# Mutating a nanobody against a Flavobacterium UspA domain protein

A histidine near the end of a helix marks this site on a UspA domain-containing protein from Flavobacterium. Its ring can both pack against other side chains and form hydrogen bonds, and the starting nanobody meets it with CDR1 and CDR2.

Target sequence: MKNVLIPSTLEPDTINAVKIAIQQSKGKKCTLFLVLVEEIPDSYSSTTFLRSMKSEMTASQKKVLEYCRELITISQNCNLKIHYQYGISAPLMRNLIQHLEIELTILSPSYRKDERKIHNQFVQILSNCKCPILHLNSNCEEYNLTTAMYLVKTKPKLQIEDLHELIPDRFDIKIINKTTIINNQNPEDLESLINEAIVKNNINLLIETRKPKKIKLKNENATANENFGLPILSLYEETA

Starting nanobody: EVQLVESGGGLVQAGGSLRLSCVASGITIEDSFMAWYRQPPGNERDWVATIYKDGTDYADSVKGRFTVSRDNAKNTLYLQMNSLEPEDTATYYCWDWEDNIWGQGTLVTVSS

Co-folded model of the target and the binder:
């Protein structure tokens, strides 16, 4: 059984994340865990208060959730679990990912761009987990995840053949190109080179690898992760 | 209805030991993802320990001193607390992930 984690604020692009999770289930049994993260309130009498907070969804959020439930019903092979997570920590979330057998996390653009501290912390925690992360782009409602380009910084630890072992079985993709990103390059020239390769090879998915990180500097810009108008599959490199 | 009821809190001298219990009803705790949290007086609720189907994990501040376990026959989660320090003074809460349910808490006071 292969399960998917979807961090969400119930913005409309949550629908796209659910559609992709259903598509990538390949007709096999799959549970989608839609997780809404909030801070634990300061009051020690908060148990009843925490339960009551889910009644405060906006009309727009309720419509998004209703449509997601309809998609699940139509799929017949997927289940949707909506969970309000109060409080997060790195060990807790790592334990949860393992417990739920999460094989893929899908991050919508709205979540990645969200400015709330707890949502940013959750993204950083997830980046330090072994689970593959699919970053959706903001401009596409349908995804054809079949032809990938591997974006390599300097000194690649993993070759293309190593990536096939890290990619969830539910992806049926060809990795047909490898492009090395050199940090010293003119950003405009690098962007043009990558865009040219994307067009020439009909690339519809980018693959990157990531390493364990300390707590991130806030000025480090996540815009590099969305920059070519394609979804990005981010794979975790284990340290030796 | 799902309920978690903590017990076993009390006053204990620094260096002492205490075992907390969390009796669950309305759910089966076997293989469940459950955790202990604590809220020191005037502070936020902090994660202490997790138990799930594949193992256990602990906050750095309690690692080696606290042990989380469960008795499936009694449907009860335990927190064994050894080598207690004044900083461990808090109300301790049992939490269940599946239903997002908290107990009412049990107070632990560690005197120096």
């Amino acid at each position: 059984m292969k399960n998917v984690l979807i961090p969400s604020t119930l913005e409309p692009d949550t629908i796209n994340a659910v559609k992709i999770a259903i598509q990538q289930s390949k007709g096999k049994k799959c549970t989608l865990f839609l997780v809404l993260v909030e801070e634990i309130p300061d009051s020690y009498s908060s148990t009843t208060f925490l339960r009551s907070m889910k009644s405060e969804m906006t009309a727009s959020q309720k419509k998004v959730l209703e449509y997601c439930r309809e998609l699940i019903t139509i799929s017949q092979n997927c289940n949707l679990k909506i969970h309000y997570q109060y409080g997060i920590s790195a060990p807790l979330m790592r334990n949860l990912i393992q417990h739920l057998e999460i094989e893929l996390t899908i991050l919508s653009p709205s979540y990645r761009k969200d400015e709330r501290k707890i949502h940013n912390q959750f993204v950083q925690i997830l980046s330090n987990c072994k689970c593959p992360i699919l970053h959706l782009n903001s401009n596409c409602e349908e995804y054809n995840l079949t032809t990938a380009m591997y974006l390599v910084k300097t000194k690649p630890k993993l070759q293309i053949e190593d990536l096939h072992e890290l990619i969830p079985d539910r992806f049926d993709i060809k990795i047909i190109n490898k492009t090395t990103i050199i940090n010293n390059q003119n950003p405009e020239d690098l962007e043009s080179l990558i865009n040219e390769a994307i067009v020439k090879n009909n690339i519809n998915l980018l693959i990157e690898t990531r390493k364990p990180k300390k707590i991130k500097l806030k000025n480090e810009n996540a815009t590099a992760n969305e920059n070519f108008g394609l979804p990005i599959l981010s794979l975790y490199e284990e340290t030796a | 209805e799902v309920q978690l009821v903590e017990s076993g809190g009390g006053l204990v001298q620094a260096g002492g030991s205490l075992r907390l219990s969390c009796v669950a009803s309305g759910i089966t705790i076997e293989d469940s993802f459950m955790a202990w949290y604590r809220q020191p007086p005037g502070n936020e609720r902090d994660w202490v320990a997790t138990i799930y189907k594949d193992g256990t994990d602990y906050a750095d501040s309690v690692k080696g001193r606290f042990t989380v376990s469960r008795d499936n026959a009694k449907n009860t989660l335990y927190l064994q607390m050894n080598s207690l320090e004044p900083e461990d003074t808090a109300t301790y809460y049992c939490w269940d992930w599946e239903d997002n349910i908290w107990g009412q808490g049990t107070l632990v006071t560690v005197s120096s």

The histidine is target His99, with numbering sequential along each chain rather than by an antibody scheme. Its helix also presents Pro91, Leu92, Asn95 and Leu96, while the nanobody's CDR3 reaches a target strand bearing Lys81, His83 and Gln85.

All structures and effects on binding here are computed, not measured. Each variant is made from and compared with the template, the best design so far.

## 1. E98A

Predicted binding is much weaker with E98A in CDR3. In the starting design, binder Glu98 forms a salt bridge with target Lys81. Alanine has neither the charge nor the reach for this, and the variant cannot be placed reliably on the target. The missing charge pair is a plausible cause, and Glu98 stays.

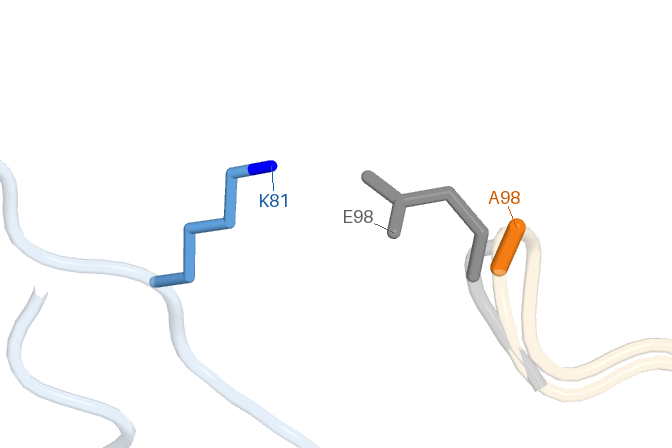
E98A beside target Lys81, with the old side chain in gray, the new one in orange and the target in blue. Throughout, dashed lines are the polar contacts of just the one model drawn; only those that persist from model to model count as bonds in the text.

## 2. I101A

The CDR3 mutation I101A is predicted to be beneficial. Binder Ile101 has no consistent partner on the target, and Ala101 only grazes target Ser46. Elsewhere, binder Trp102 gains packing against target Phe49, binder Tyr37 and Arg45 leave target Ile40, and binder Glu44 no longer sits near the like charge of target Asp42.

The benefit may therefore be indirect, with the smaller side chain allowing a shift that relieves repulsion. I101A enters the template.

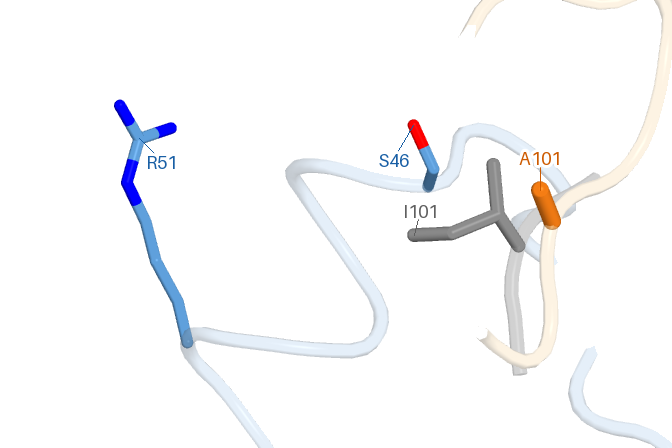
I101A with target Ser46 and Arg51.

## 3. S32I

S32I, in CDR1, makes predicted binding much weaker and is dropped. Binder Ser32 only brushes target His99, yet with isoleucine no dependable binding arrangement emerges. So marginal a contact does not explain the loss. A hydrophobic side chain that branches next to the backbone may disturb the loop.

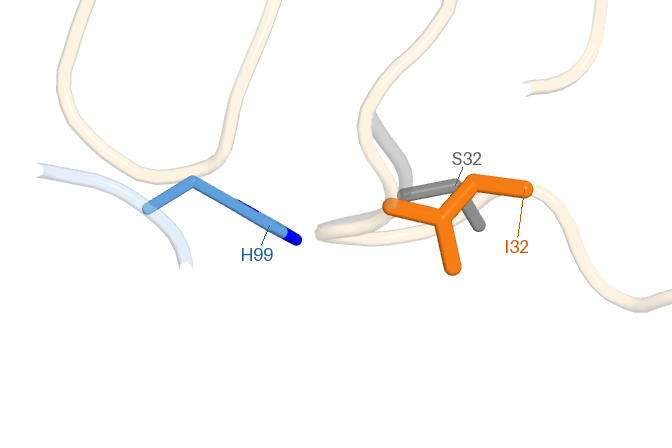
S32I laid onto the template's pose, near target His99.

## 4. D54Y

With D54Y in CDR2, predicted binding is stronger. Binder Asp54 hardly reaches target Gln98 and His99, whereas Tyr54 rests against both and against target Glu101, to which it also hydrogen-bonds. Binder Lys53 gives up its hydrogen bond to the His99 backbone and its packing against Glu101, and binder Trp102 leaves target Phe49.

Tyrosine probably suits this spot because it covers the end of the helix and offers Glu101 a hydrogen-bond donor in place of another negative charge. The template now carries I101A and D54Y.

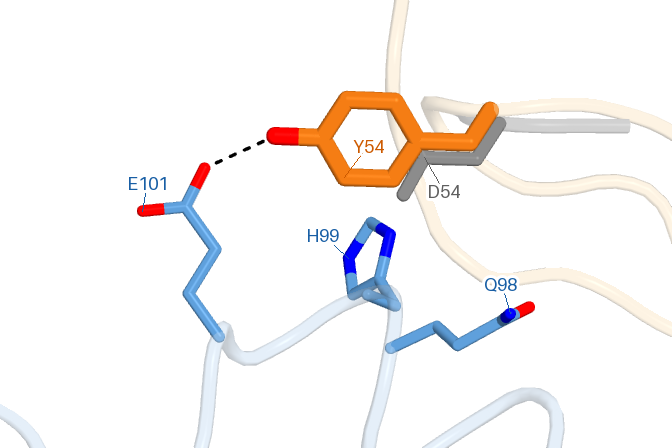
D54Y with target Gln98, His99 and Glu101.

## 5. S32R

S32R is predicted to be neutral, so the template keeps its CDR1 serine. Binder Arg32, like Ser32, just skims target His99. The backbone of binder Trp97 gains a hydrogen bond to target His83, while binder Tyr52 loses one to target Asn95. Since arginine is tolerated, size alone cannot account for the isoleucine result, and branching or hydrophobicity seems more likely.

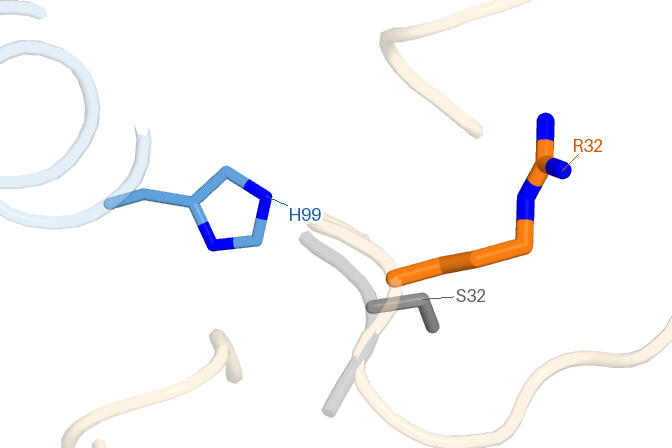
S32R near target His99.

## 6. Y52L

Predicted binding becomes far weaker when CDR2 carries Y52L. Binder Tyr52 hydrogen-bonds to target Asn95 and Gln98 and lies against Asn95 and His99. With leucine, the nanobody's placement is uncertain. This polar stretch of helix may need the flat ring, the hydroxyl or both, and leucine removes them together. Tyr52 is retained.

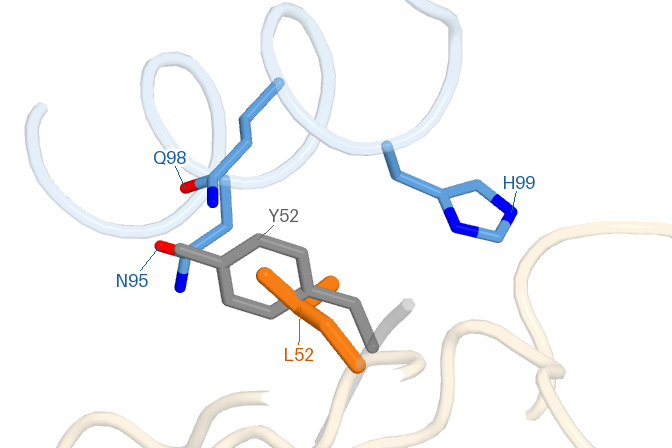
Y52L with target Asn95, Gln98 and His99.

## 7. K53R

K53R in CDR2 leaves predicted binding about the same and is not adopted. Like binder Lys53, Arg53 forms a salt bridge with target Glu101 and hydrogen-bonds through its own backbone to target His99. It trades packing against His99 for a hydrogen bond to that residue's backbone, and binder Trp102 picks up target Tyr44. The two long, positive side chains appear to do much the same job.

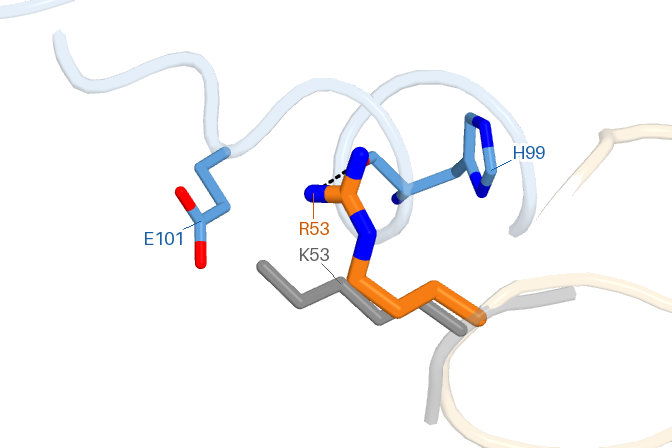
K53R with target His99 and Glu101.

## 8. K53L

At the same position, K53L is predicted to be strongly deleterious. Leucine cannot reproduce the salt bridge from binder Lys53 to target Glu101, and the modelled complex is no longer well defined. Together with the arginine result, this suggests that a charged, flexible side chain suits the position better than a hydrophobic one. Lys53 remains.

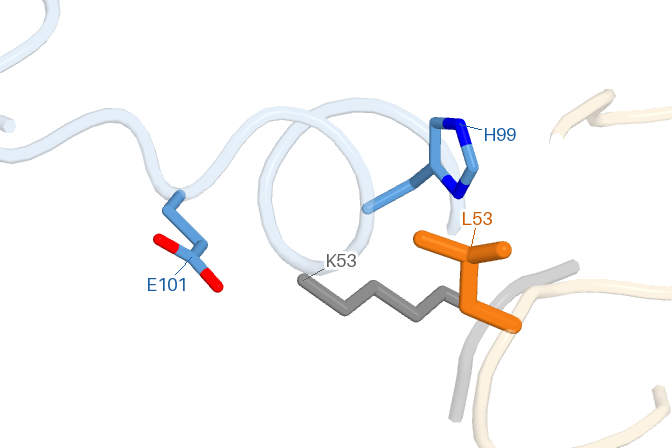
K53L superimposed on the template's pose, with target His99 and Glu101.

## 9. F33Q

The CDR1 mutation F33Q gives much weaker predicted binding and is set aside. Binder Phe33 lies across target Leu92, Asn95, Leu96 and His99, which share a face of the helix. The glutamine variant finds no convincing position on the target. A flexible amide is probably a poor replacement for a broad, nonpolar ring over these leucines.

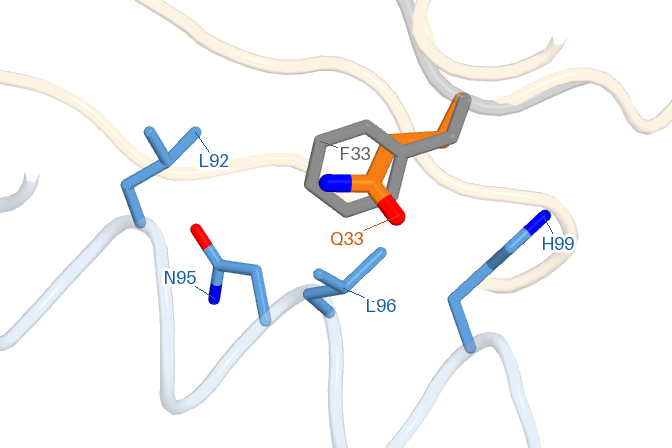
F33Q laid onto the template's pose, with target Leu92, Asn95, Leu96 and His99.

## 10. E98P

Predicted binding is far weaker with E98P in CDR3. The salt bridge from binder Glu98 to target Lys81 disappears, and Pro98 makes only glancing contact with target His83. Proline may also constrain the loop, but alanine is poorly tolerated too, so loss of the acidic group is the simplest shared explanation. The template is unchanged.

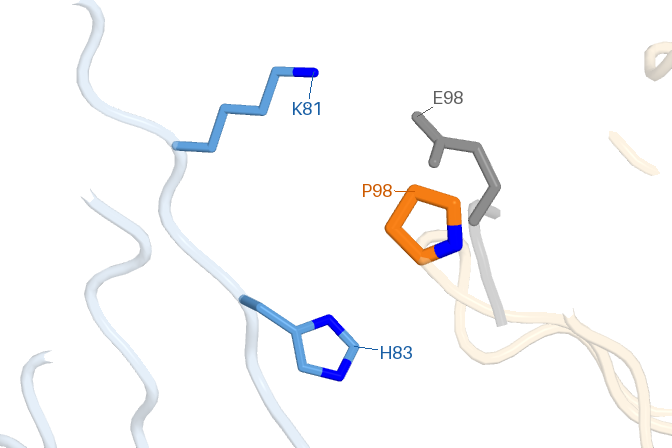
E98P with target Lys81 and His83.

## 11. F33N

F33N in CDR1 is predicted to be highly deleterious. It removes the binder ring that covers target Leu92, Asn95, Leu96 and His99, and no trustworthy complex results. Amides of both lengths now fare poorly here, which points to a need for nonpolar bulk, although neither shows that it must be aromatic. Binder Phe33 stays.

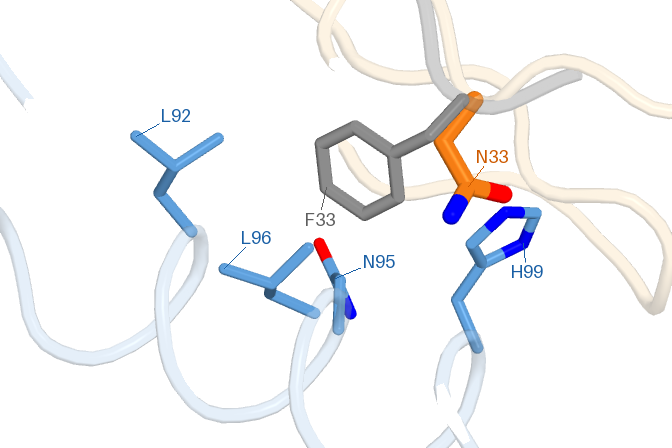
F33N overlaid on the template's pose, with target Leu92, Asn95, Leu96 and His99.

## 12. T50Y

T50Y in CDR2 gives stronger predicted binding. Binder Thr50 sits against target Asn95, and Tyr50 keeps that contact while extending to target Pro91 and Leu92. Binder Tyr52 gains packing with target Gln98, as does binder Trp95 with target Leu92. Meanwhile, binder Lys53 loses its backbone hydrogen bond to target His99 and its salt bridge with target Glu101, and binder Trp97 parts from the target's Phe33.

Fuller coverage of the nonpolar end of the helix seems to outweigh these losses. T50Y joins I101A and D54Y in the template.

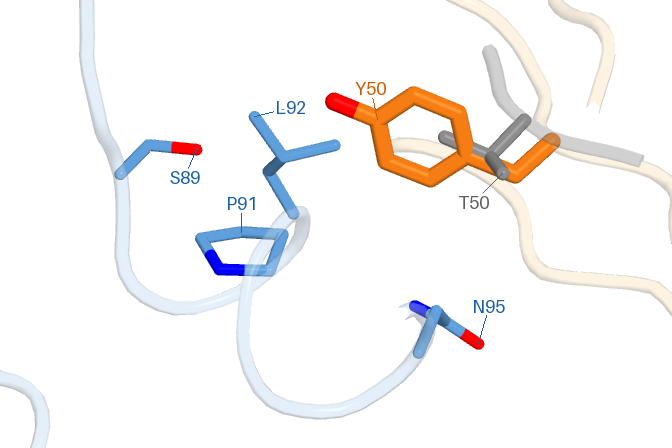
T50Y with target Ser89, Pro91, Leu92 and Asn95.

## 13. Y54G

With Y54G in CDR2, predicted binding is much weaker. In this template, binder Tyr54 leans on target His99 and Glu101 and hydrogen-bonds to the latter. Glycine leaves the binding arrangement unresolved, perhaps partly by loosening the loop. Since tyrosine outperforms both aspartate and glycine, its own contacts probably matter, beyond the removal of a negative charge. Tyr54 is kept.

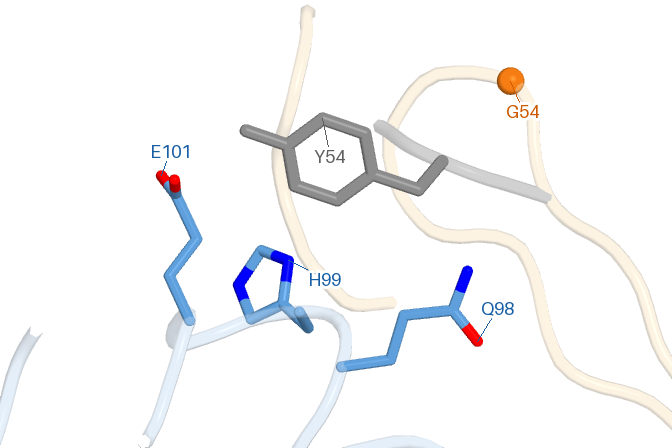
Y54G laid onto the template's pose, with target Gln98, His99 and Glu101.

## 14. K53R

On the template containing Tyr50, K53R is predicted to be neutral and is not carried forward. Binder Lys53 now has only a faint contact with target His99, and the same is true of Arg53. Arginine does not restore the salt bridge to target Glu101, so there seems to be little to distinguish the two.

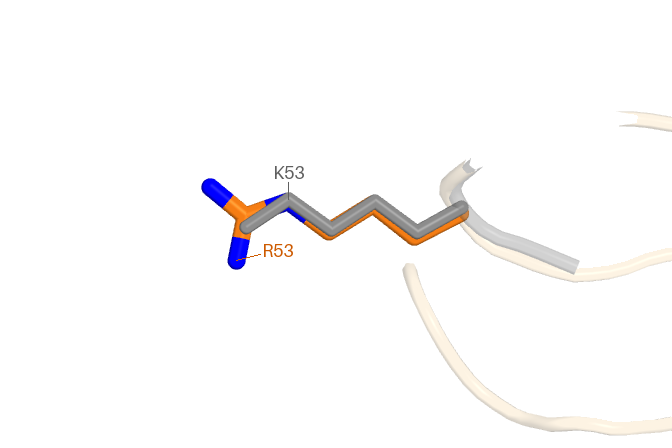
K53R, with no target residue close enough to be drawn.

## The resulting design

The best design overall is variant 12, which carries T50Y, D54Y and I101A. Its predicted binding is much stronger than that of the starting nanobody, and its interface is modelled with confidence.

Final nanobody: EVQLVESGGGLVQAGGSLRLSCVASGITIEDSFMAWYRQPPGNERDWVAYIYKYGTDYADSVKGRFTVSRDNAKNTLYLQMNSLEPEDTATYYCWDWEDNAWGQGTLVTVSS

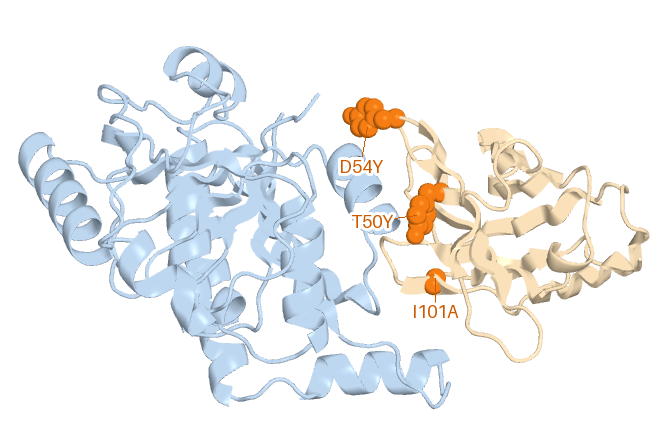
The whole final complex, with the target in pale blue, the binder in pale orange and the side chains changed by T50Y, D54Y and I101A as orange spheres.

## What this target wants from a binder

The predictions favor aromatic coverage of the target helix from Pro91 to Leu100. Binder Phe33, Trp47, Tyr50 and Trp95 together cover its nonpolar Pro91, Leu92 and Leu96. Binder Trp97 spans helix and strand, lying against target Leu96 and Leu100 and hydrogen-bonding to His83 and Gln85.

For the polar part of the site, they favor rings that can also hydrogen-bond: binder Tyr52 for target Asn95 and Gln98, and binder Tyr54 for target Glu101, with both resting on His99. Binder Asp57 adds a salt bridge to target Arg94 and a hydrogen bond to Asn95. The roles of Asp57 and the tryptophans are inferred from contacts alone, as no variant changes them.

Elsewhere on the binder, the predictions prefer alanine to isoleucine at 101, and favor serine or arginine at 32, lysine or arginine at 53, and glutamate at 98. The salt bridges from 53 and 98 appear in earlier templates but not among the final contacts, so the need for those charges in the final design is less certain.

The changes to avoid, by these predictions, are amides at binder position 33, loss of the tyrosine at 52 or 54, isoleucine at 32, leucine at 53, and alanine or proline at 98.